Nanobody variants against a Thalassospira UPF0235 protein

The starting design is a nanobody modelled against several loops and a helix of the UPF0235 protein COO20_20815 from Thalassospira. Every structure and outcome here is computed, not measured.

Target: MIAKPACEMLPDGGAVRLYLRLTPKASRNAVGGCHQDADGQCRLKATVTTVPENGKANEALVKLLAKTAKWPKSAIEIVSGQTDRNKVLTIAGDAMQIMAQINIWTGEN

Starting design: EVQLVESGGGVVQPGGSLRLSCAASGFTLSEYNTYWYRQAAGIERELIAAIMPDGTTMYVDSVKGRFTISRDNSENTMYLQMNSLRAEDTGLYYCARRLTPSPQPGLPLELIWGQGTLVTVSS

The predicted pose of the binder on its target:
Amino acid sequence: MIAKPACEMLPDGGAVRLYLRLTPKASRNAVGGCHQDADGQCRLKATVTTVPENGKANEALVKLLAKTAKWPKSAIEIVSGQTDRNKVLTIAGDAMQIMAQINIWTGEN
Amino acid sequence: EVQLVESGGGVVQPGGSLRLSCAASGFTLSEYNTYWYRQAAGIERELIAAIMPDGTTMYVDSVKGRFTISRDNSENTMYLQMNSLRAEDTGLYYCARRLTPSPQPGLPLELIWGQGTLVTVSS
């Protein structure tokens, strides 16, 4: 079975679409690993200690990704799943480098 | 001054081949991620292929197996070999260089563009 990768390049090469699973109210903030859906879709795993109310977990997620990857917060946008654990994000920038970082986090080559 | 000059465009029949060239001046090609983009009428430019300083290449699905990006560092020139051309490959082809050198993060992606060379695939 061929797994679907956690990220894909947008057509202009200036952004990456990232599939992610967020666990709020965790014991620590972390990013890494793959959560695989039943259909084989890999989602980058992330945990935040923040509660999932009033967008606080989403804000913590963006801050965590920005700090961990040294990406500007303004490059990161949640485009789907604002109230769900399963999220879709866009990361604006050079897709080749962004995908390389995401692949390190998921442990995929 | 930094310049990218495309050449090699023309009219070909479906199934045909063309080789595009991108001559760079004012910088060393192999220090930057560099790209080929194309633009069909009424559509925004789309990335089709890229090459990194270490020689790593990337292609969008629509051109995989048909197009090959390459670089000749001694000539400071990047190429796009296009085989098995289709009508939907018709468009203006641009080479581009990332504004910042490869080790920097490139967020946002900012590009320096060539002037473009026209490829027409028609029977």

Numbering runs sequentially along each chain, with no antibody scheme. Target D94 is the hub: it forms hydrogen bonds with binder N33 and Y35, a salt bridge with R98 and a backbone hydrogen bond with G106. Binder L109 rests against target G14 and D94, while R98 also bonds to target Q97. In CDR2, binder A50, M52 and M58 gather around target M96. From the framework, Y37 and L47 bond to the target backbone at D12 and P11, respectively. Each step makes replacements in the incumbent, the best binder design so far.

1. If you try L109->D, what outcome for binding would you anticipate? A large predicted decline. The CDR3 leucine covers target G14 and D94, and the variant cannot be placed reliably. Aspartate probably gives up that cover while bringing a negative charge next to the target's own.

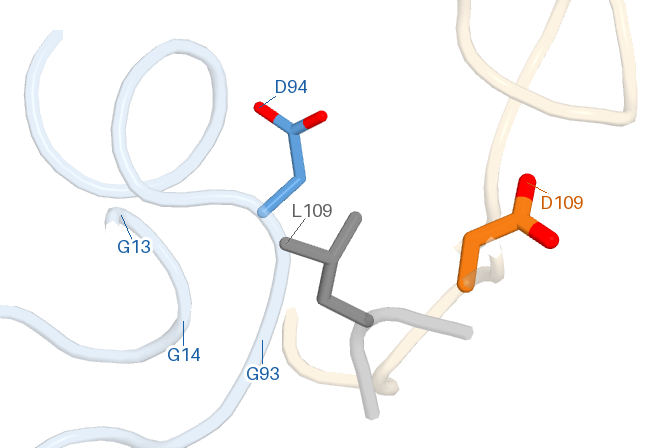
L109->D near target G13, G14, G93 and D94, with the old side chain gray, the new one orange and target residues blue. In every panel, a dashed line is a polar contact in that particular model; the text goes by what most predictions agree on, which may be fewer bonds.

2. Should the variant with P53->T, Q104->N and L107->A be considered a downgrade? No, it is a large predicted upgrade and becomes the incumbent. Binder Q104 only grazes target Q97, whereas N104 hydrogen-bonds to the backbone of target K70. A107 brushes less of the target than the leucine, and position 53 makes no steady contact either way. Binder P105 gains a backbone bond to target D94, which loses its bond with N33 and its packing with R98. CDR3 seems to settle differently, but no single replacement can take the credit.

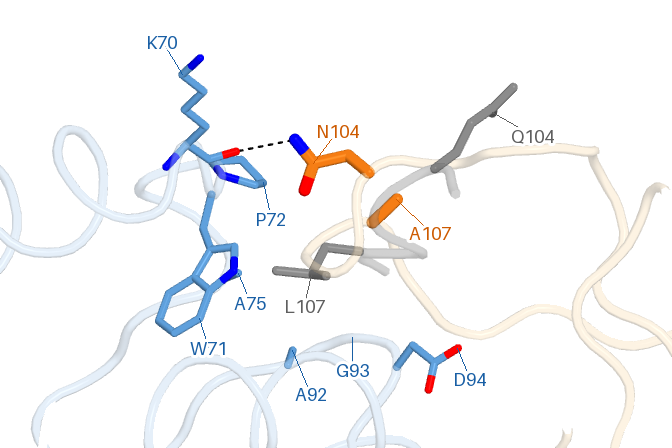
L107->A and Q104->N among target K70, P72, G93 and D94.

3. Does M52->L improve predicted binding, or is it a liability? It is a liability here, so methionine stays. Both side chains lie against target Q97. The variant even adds a bond from binder N33 to target D94 and contact between binder A50 and target M96, so the contacts do not explain the decline.

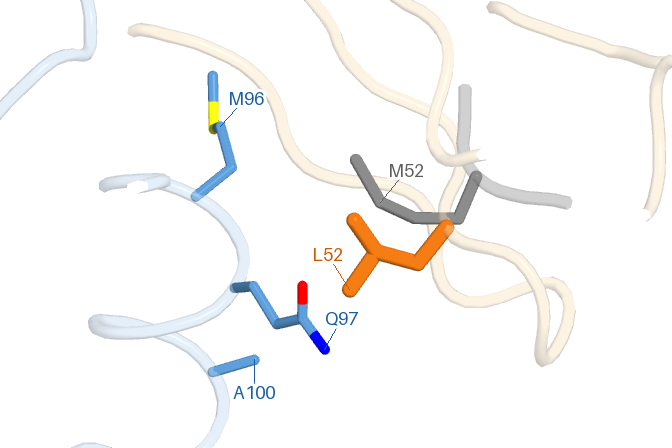
M52->L beside target M96, Q97 and A100.

4. Is the variant with M52->N, P105->E and L109->N expected to keep, gain or lose binding? It is likely to lose a great deal. In the incumbent, M52 and P105 press against target Q97, and L109 against target G13, G14 and D94. The variant finds no dependable position. Making these nonpolar side chains polar or charged plausibly raises the cost of burying them, though their effects cannot be separated.

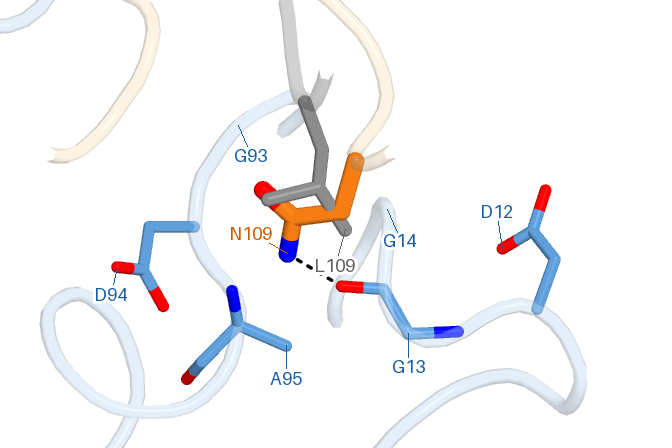
L109->N near target G13, G14, G93 and D94.

5. Is the M52->K variant a stronger binder than the incumbent? No, it is predicted to be far weaker. Methionine lies against target Q97, and with lysine no convincing complex emerges. Both side chains are long and flexible, so a charge in a partly buried spot is the likely difficulty.

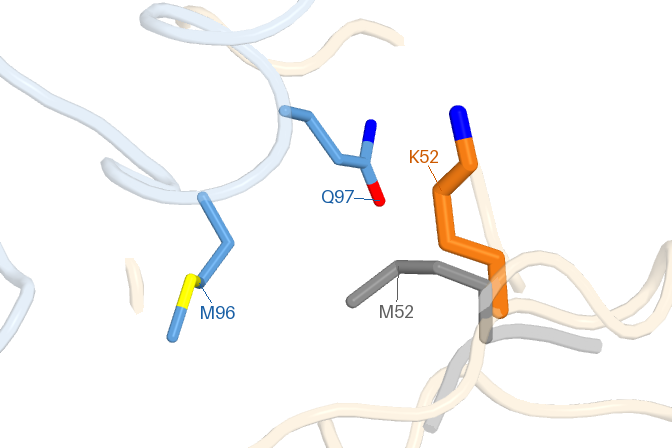
M52->K beside target M96 and Q97.

6. If you try A50->L, what would you anticipate? An improvement in predicted binding, which is carried forward. Alanine scarcely reaches target M96, while leucine sits firmly against it. The added hydrophobic contact appears to outweigh the loss of a hydrogen bond between binder N33 and target Q97.

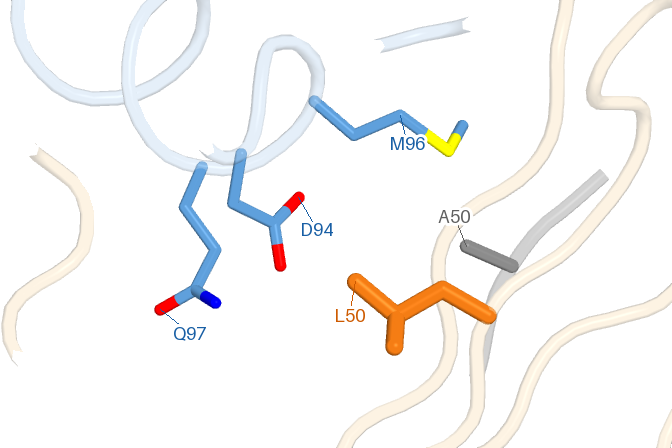
A50->L near target D94, M96 and Q97.

7. Do L50->A, P105->L and A107->G together amount to a downgrade? Yes, a large predicted one, with no trustworthy placement. Alanine undoes the previous gain against target M96. Binder P105 had met target Q97 and bonded to the D94 backbone, with A107 lightly touching target G93 and D94. Removing proline and adding glycine may also leave CDR3 too flexible.

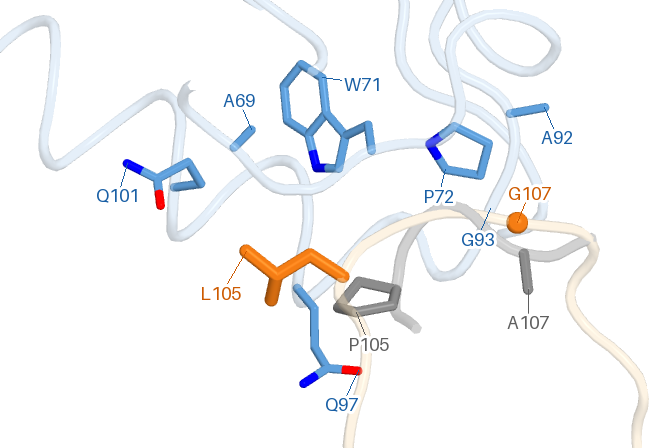
P105->L and A107->G among target W71, P72, G93 and Q97.

8. Does combining Y59->F, G106->R and L109->I improve binding, or is it a liability? It is a severe predicted liability, leaving the binding geometry uncertain. Binder Y59 only skims target M96, but G106 lies close to target W71, P72, A75, A92, G93 and I98, where arginine probably lacks room. Isoleucine's earlier branch might also fit less well over target G13, G14 and D94. The blame cannot be apportioned.

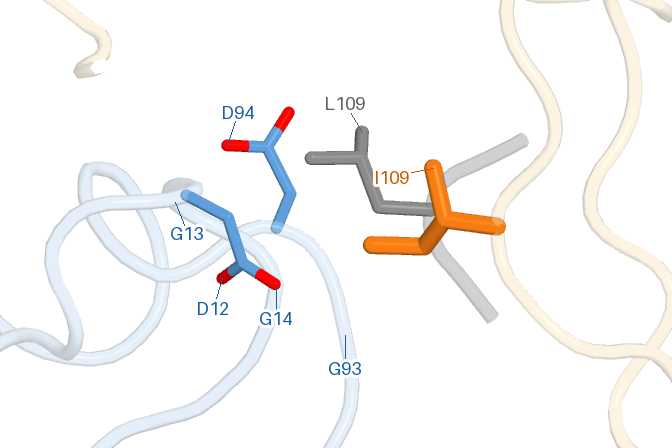
L109->I, with the variant laid onto the earlier design's pose, near target G13, G14 and D94.

9. Should we expect L109->H to keep, gain or lose binding? It is likely to lose heavily. Leucine covers target G13, G14 and D94, whereas histidine shifts to G93 and D94. Binder Y37 also loses its packing against target D12, and binder R98 its salt bridge with D94. The flat, polar ring seems to disturb neighbouring contacts as well as its own.

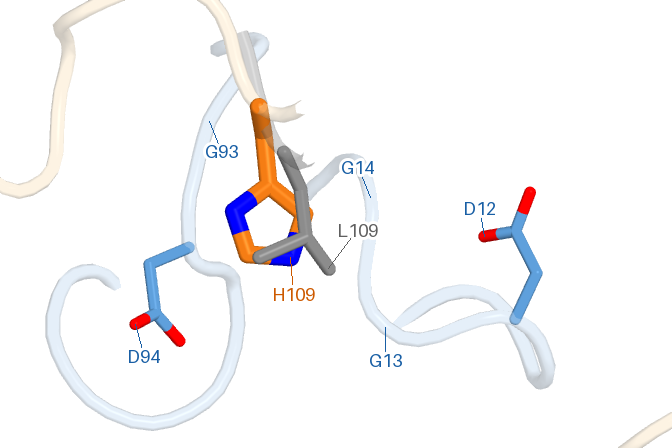
L109->H beside target D12, G13, G14, G93 and D94.

10. Is the variant with M52->L and Y59->K stronger than the incumbent? Yes, it is predicted to be stronger, and it takes over. Position 52 still meets target Q97 and position 59 still only grazes target M96, so the contacts offer no explanation. Since M52->L alone did worse in step 3, either lysine supplies the gain or leucine suits its new surroundings, which now include binder L50.

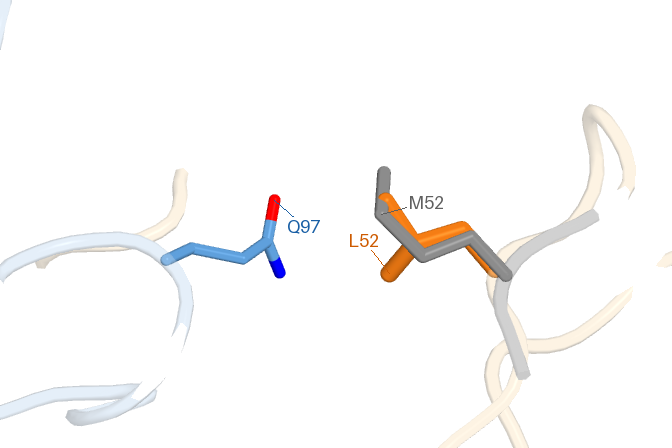
M52->L beside target Q97.

11. What would you anticipate from L52->F, R98->Y and N104->G? A steep predicted decline, with no settled complex. Glycine removes the side chain of the residue that bonds to the backbone of target K70. Phenylalanine may crowd target Q97, and tyrosine removes a positive charge lying in light contact with target D94. Any of these could contribute.

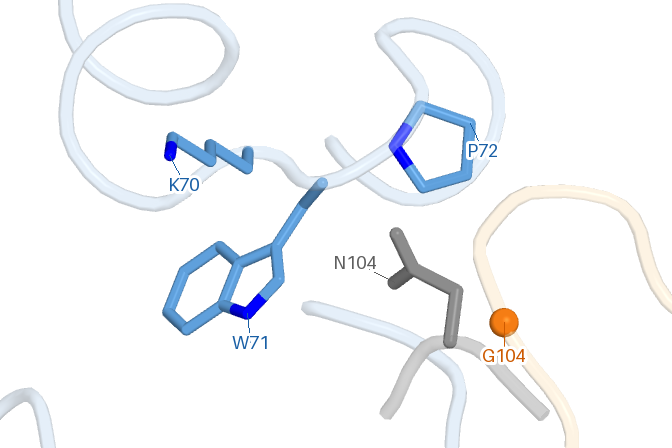
N104->G, with the variant laid onto the earlier design's pose, near target K70, W71 and P72.

12. Should P105->Y with G106->L be considered a downgrade? Yes, the predicted loss is large, and the variant's position is unresolved. Binder P105 had engaged target D94 and Q97, while G106 skirted target W71, P72, A75, A92 and G93. This turn probably relies on proline's rigidity, glycine's small size, or both.

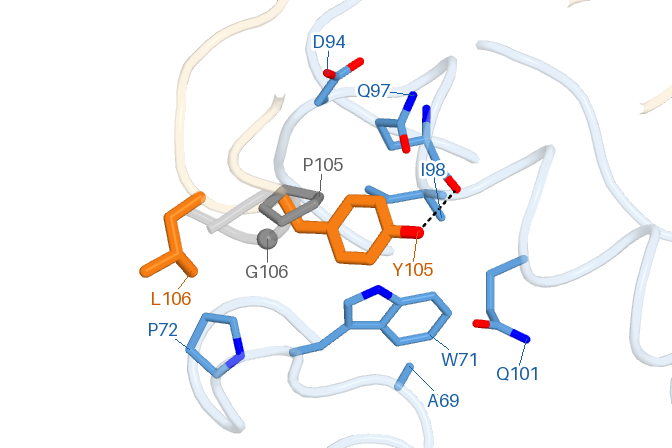
P105->Y and G106->L among target W71, P72, D94, Q97 and I98.

13. Do Y35->T, L52->Y and K59->N improve binding, or are they a liability? They are a major predicted liability, and no reliable arrangement is found. Binder Y35, in CDR1, both leans on target D94 and hydrogen-bonds to it, and threonine is probably too short to do so. A bulky ring beside target Q97 or the loss of lysine near target M96 may add to the damage.

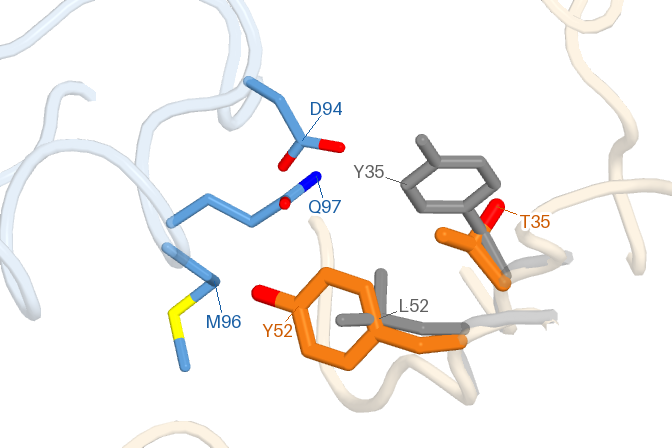
L52->Y and Y35->T, with the variant laid onto the earlier design's pose, near target D94, M96 and Q97.

14. Is the variant with L50->A, K59->Y and P105->F expected to keep, gain or lose binding? It is likely to lose a lot. Phenylalanine reaches target W71, P72, Q97 and I98 but lacks proline's backbone bond to D94. Binder A50 still meets target M96, and Y59 grazes it. Elsewhere, binder N33 gains bonds to target D94 and Q97, M58 trades target Q97 for M99, and framework Y37 and E46 lose packing against target D12 and P11. The binder seems to shift, and its new contacts evidently do not repay the combined losses.

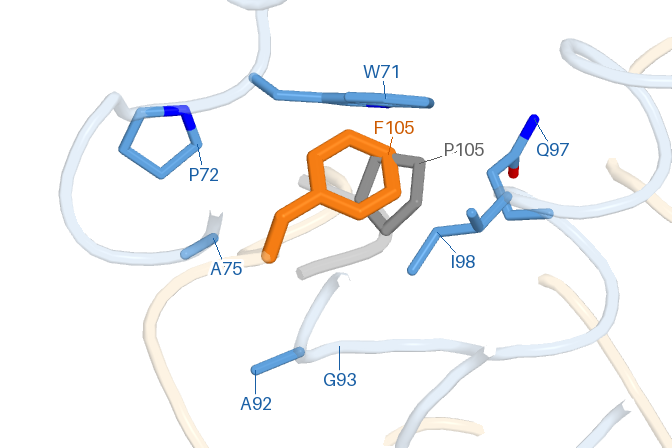
P105->F, with the old binder laid onto the new pose, among target W71, P72, Q97 and I98.

15. Do N104->D, G106->Y and A107->N make a stronger binder? No, the variant is predicted to be much weaker and cannot be positioned with confidence. In the incumbent, this stretch bonds to the backbone of target K70 and passes close to target P72, G93 and D94. Aspartate may forfeit the bond, and the larger side chains probably obstruct that close approach.

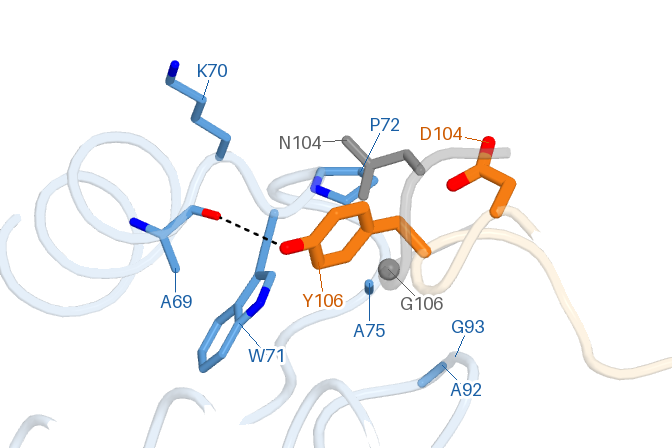
G106->Y and N104->D among target K70, W71, P72, A75 and G93.

16. If you try L50->I with N104->Y, what would you anticipate? A large decline in predicted binding. Isoleucine keeps leucine's contact with target M96. Tyrosine gives up the hydrogen bond to target K70 and lies against target P72 instead. That exchange is the likelier cause, although this step alone cannot show it.

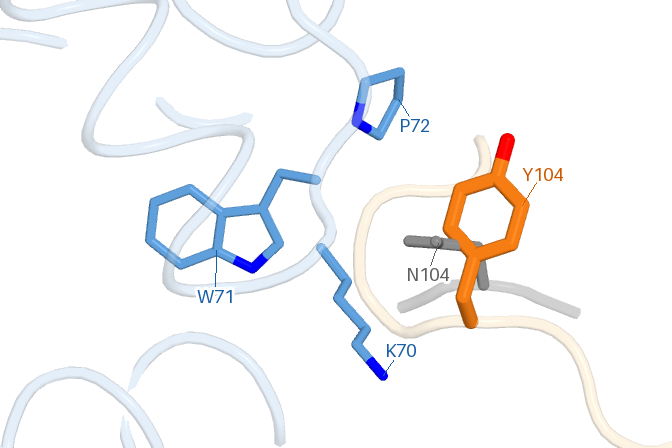
N104->Y beside target K70, W71 and P72.

17. Is M58->T a downgrade from the incumbent? Yes, a large one by prediction. This CDR2 methionine spans target M96 and Q97, while threonine reaches only M96. A short, branched, polar side chain apparently cannot cover enough of the helix.

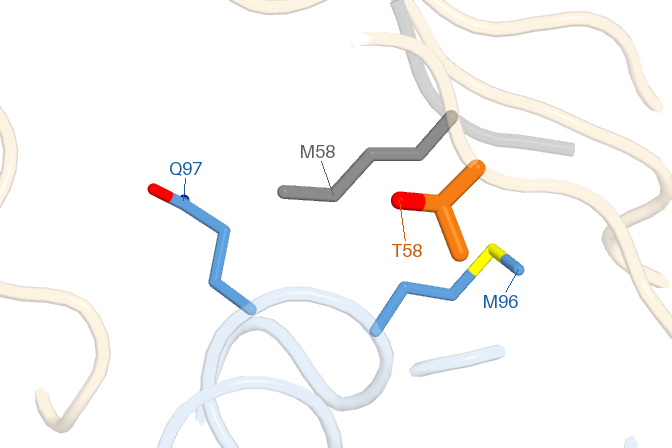
M58->T beside target M96 and Q97.

18. Does N104->D alone improve binding, or is it a liability? It is a serious predicted liability. The bond to the backbone of target K70 disappears, and no steady contact replaces it. The side chains are nearly the same shape, but asparagine's amide can donate a hydrogen bond to a backbone carbonyl, whereas charged aspartate cannot and is probably repelled.

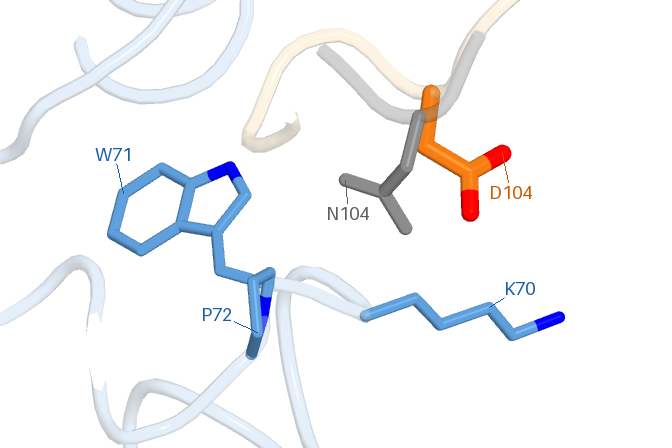
N104->D beside target K70, W71 and P72.

19. Is the L50->I variant a stronger binder than the incumbent? No, it is predicted to be about equivalent, so leucine stays. Both side chains rest against target M96, suggesting that hydrophobic bulk matters more here than branching. This also points to N104->Y as the main cause of the loss in step 16.

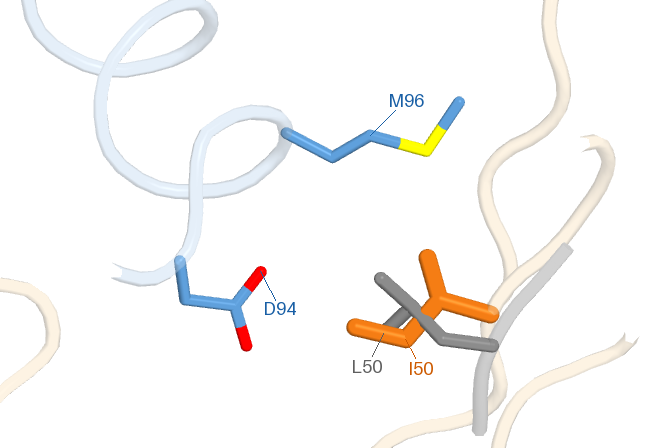
L50->I near target D94 and M96.

The best design overall is the variant from step 10: EVQLVESGGGVVQPGGSLRLSCAASGFTLSEYNTYWYRQAAGIERELIALILTDGTTMKVDSVKGRFTISRDNSENTMYLQMNSLRAEDTGLYYCARRLTPSPNPGAPLELIWGQGTLVTVSS

It carries A50->L, M52->L, P53->T, Y59->K, Q104->N and L107->A. Its predicted binding is far better than that of the starting design, and its interface is modelled with confidence.

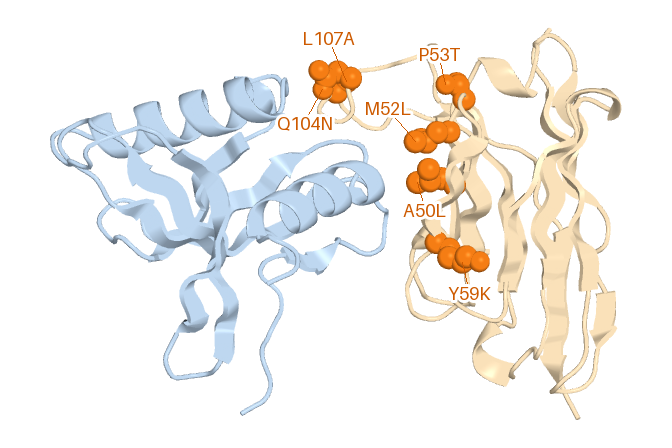
The whole final complex, with the target pale blue, the binder pale orange and side chains that differ from the start as orange spheres.

The predictions favor a binder that covers target M96 and Q97 with sizeable, nonaromatic hydrophobic side chains: leucine or isoleucine at 50, methionine at 58, and methionine or leucine at 52, depending on the other residues present. Around target D94, they favor keeping binder Y35 for its hydrogen bond and L109 for its fit beside target G14. Framework Y37, E46 and L47 hold the target loop around P11 and D12, though no step varies them.

In CDR3, the predictions favor asparagine at 104 to bond with the backbone of target K70, followed by a compact turn of P105, G106 and A107. The evidence for that turn, as for Y35 and K59, comes only from combined replacements. The clearest things to avoid are lysine at 52, threonine at 58, aspartate or tyrosine at 104, and aspartate or histidine at 109. Bulky additions to the turn also appear unfavorable, even where they touch more of the target.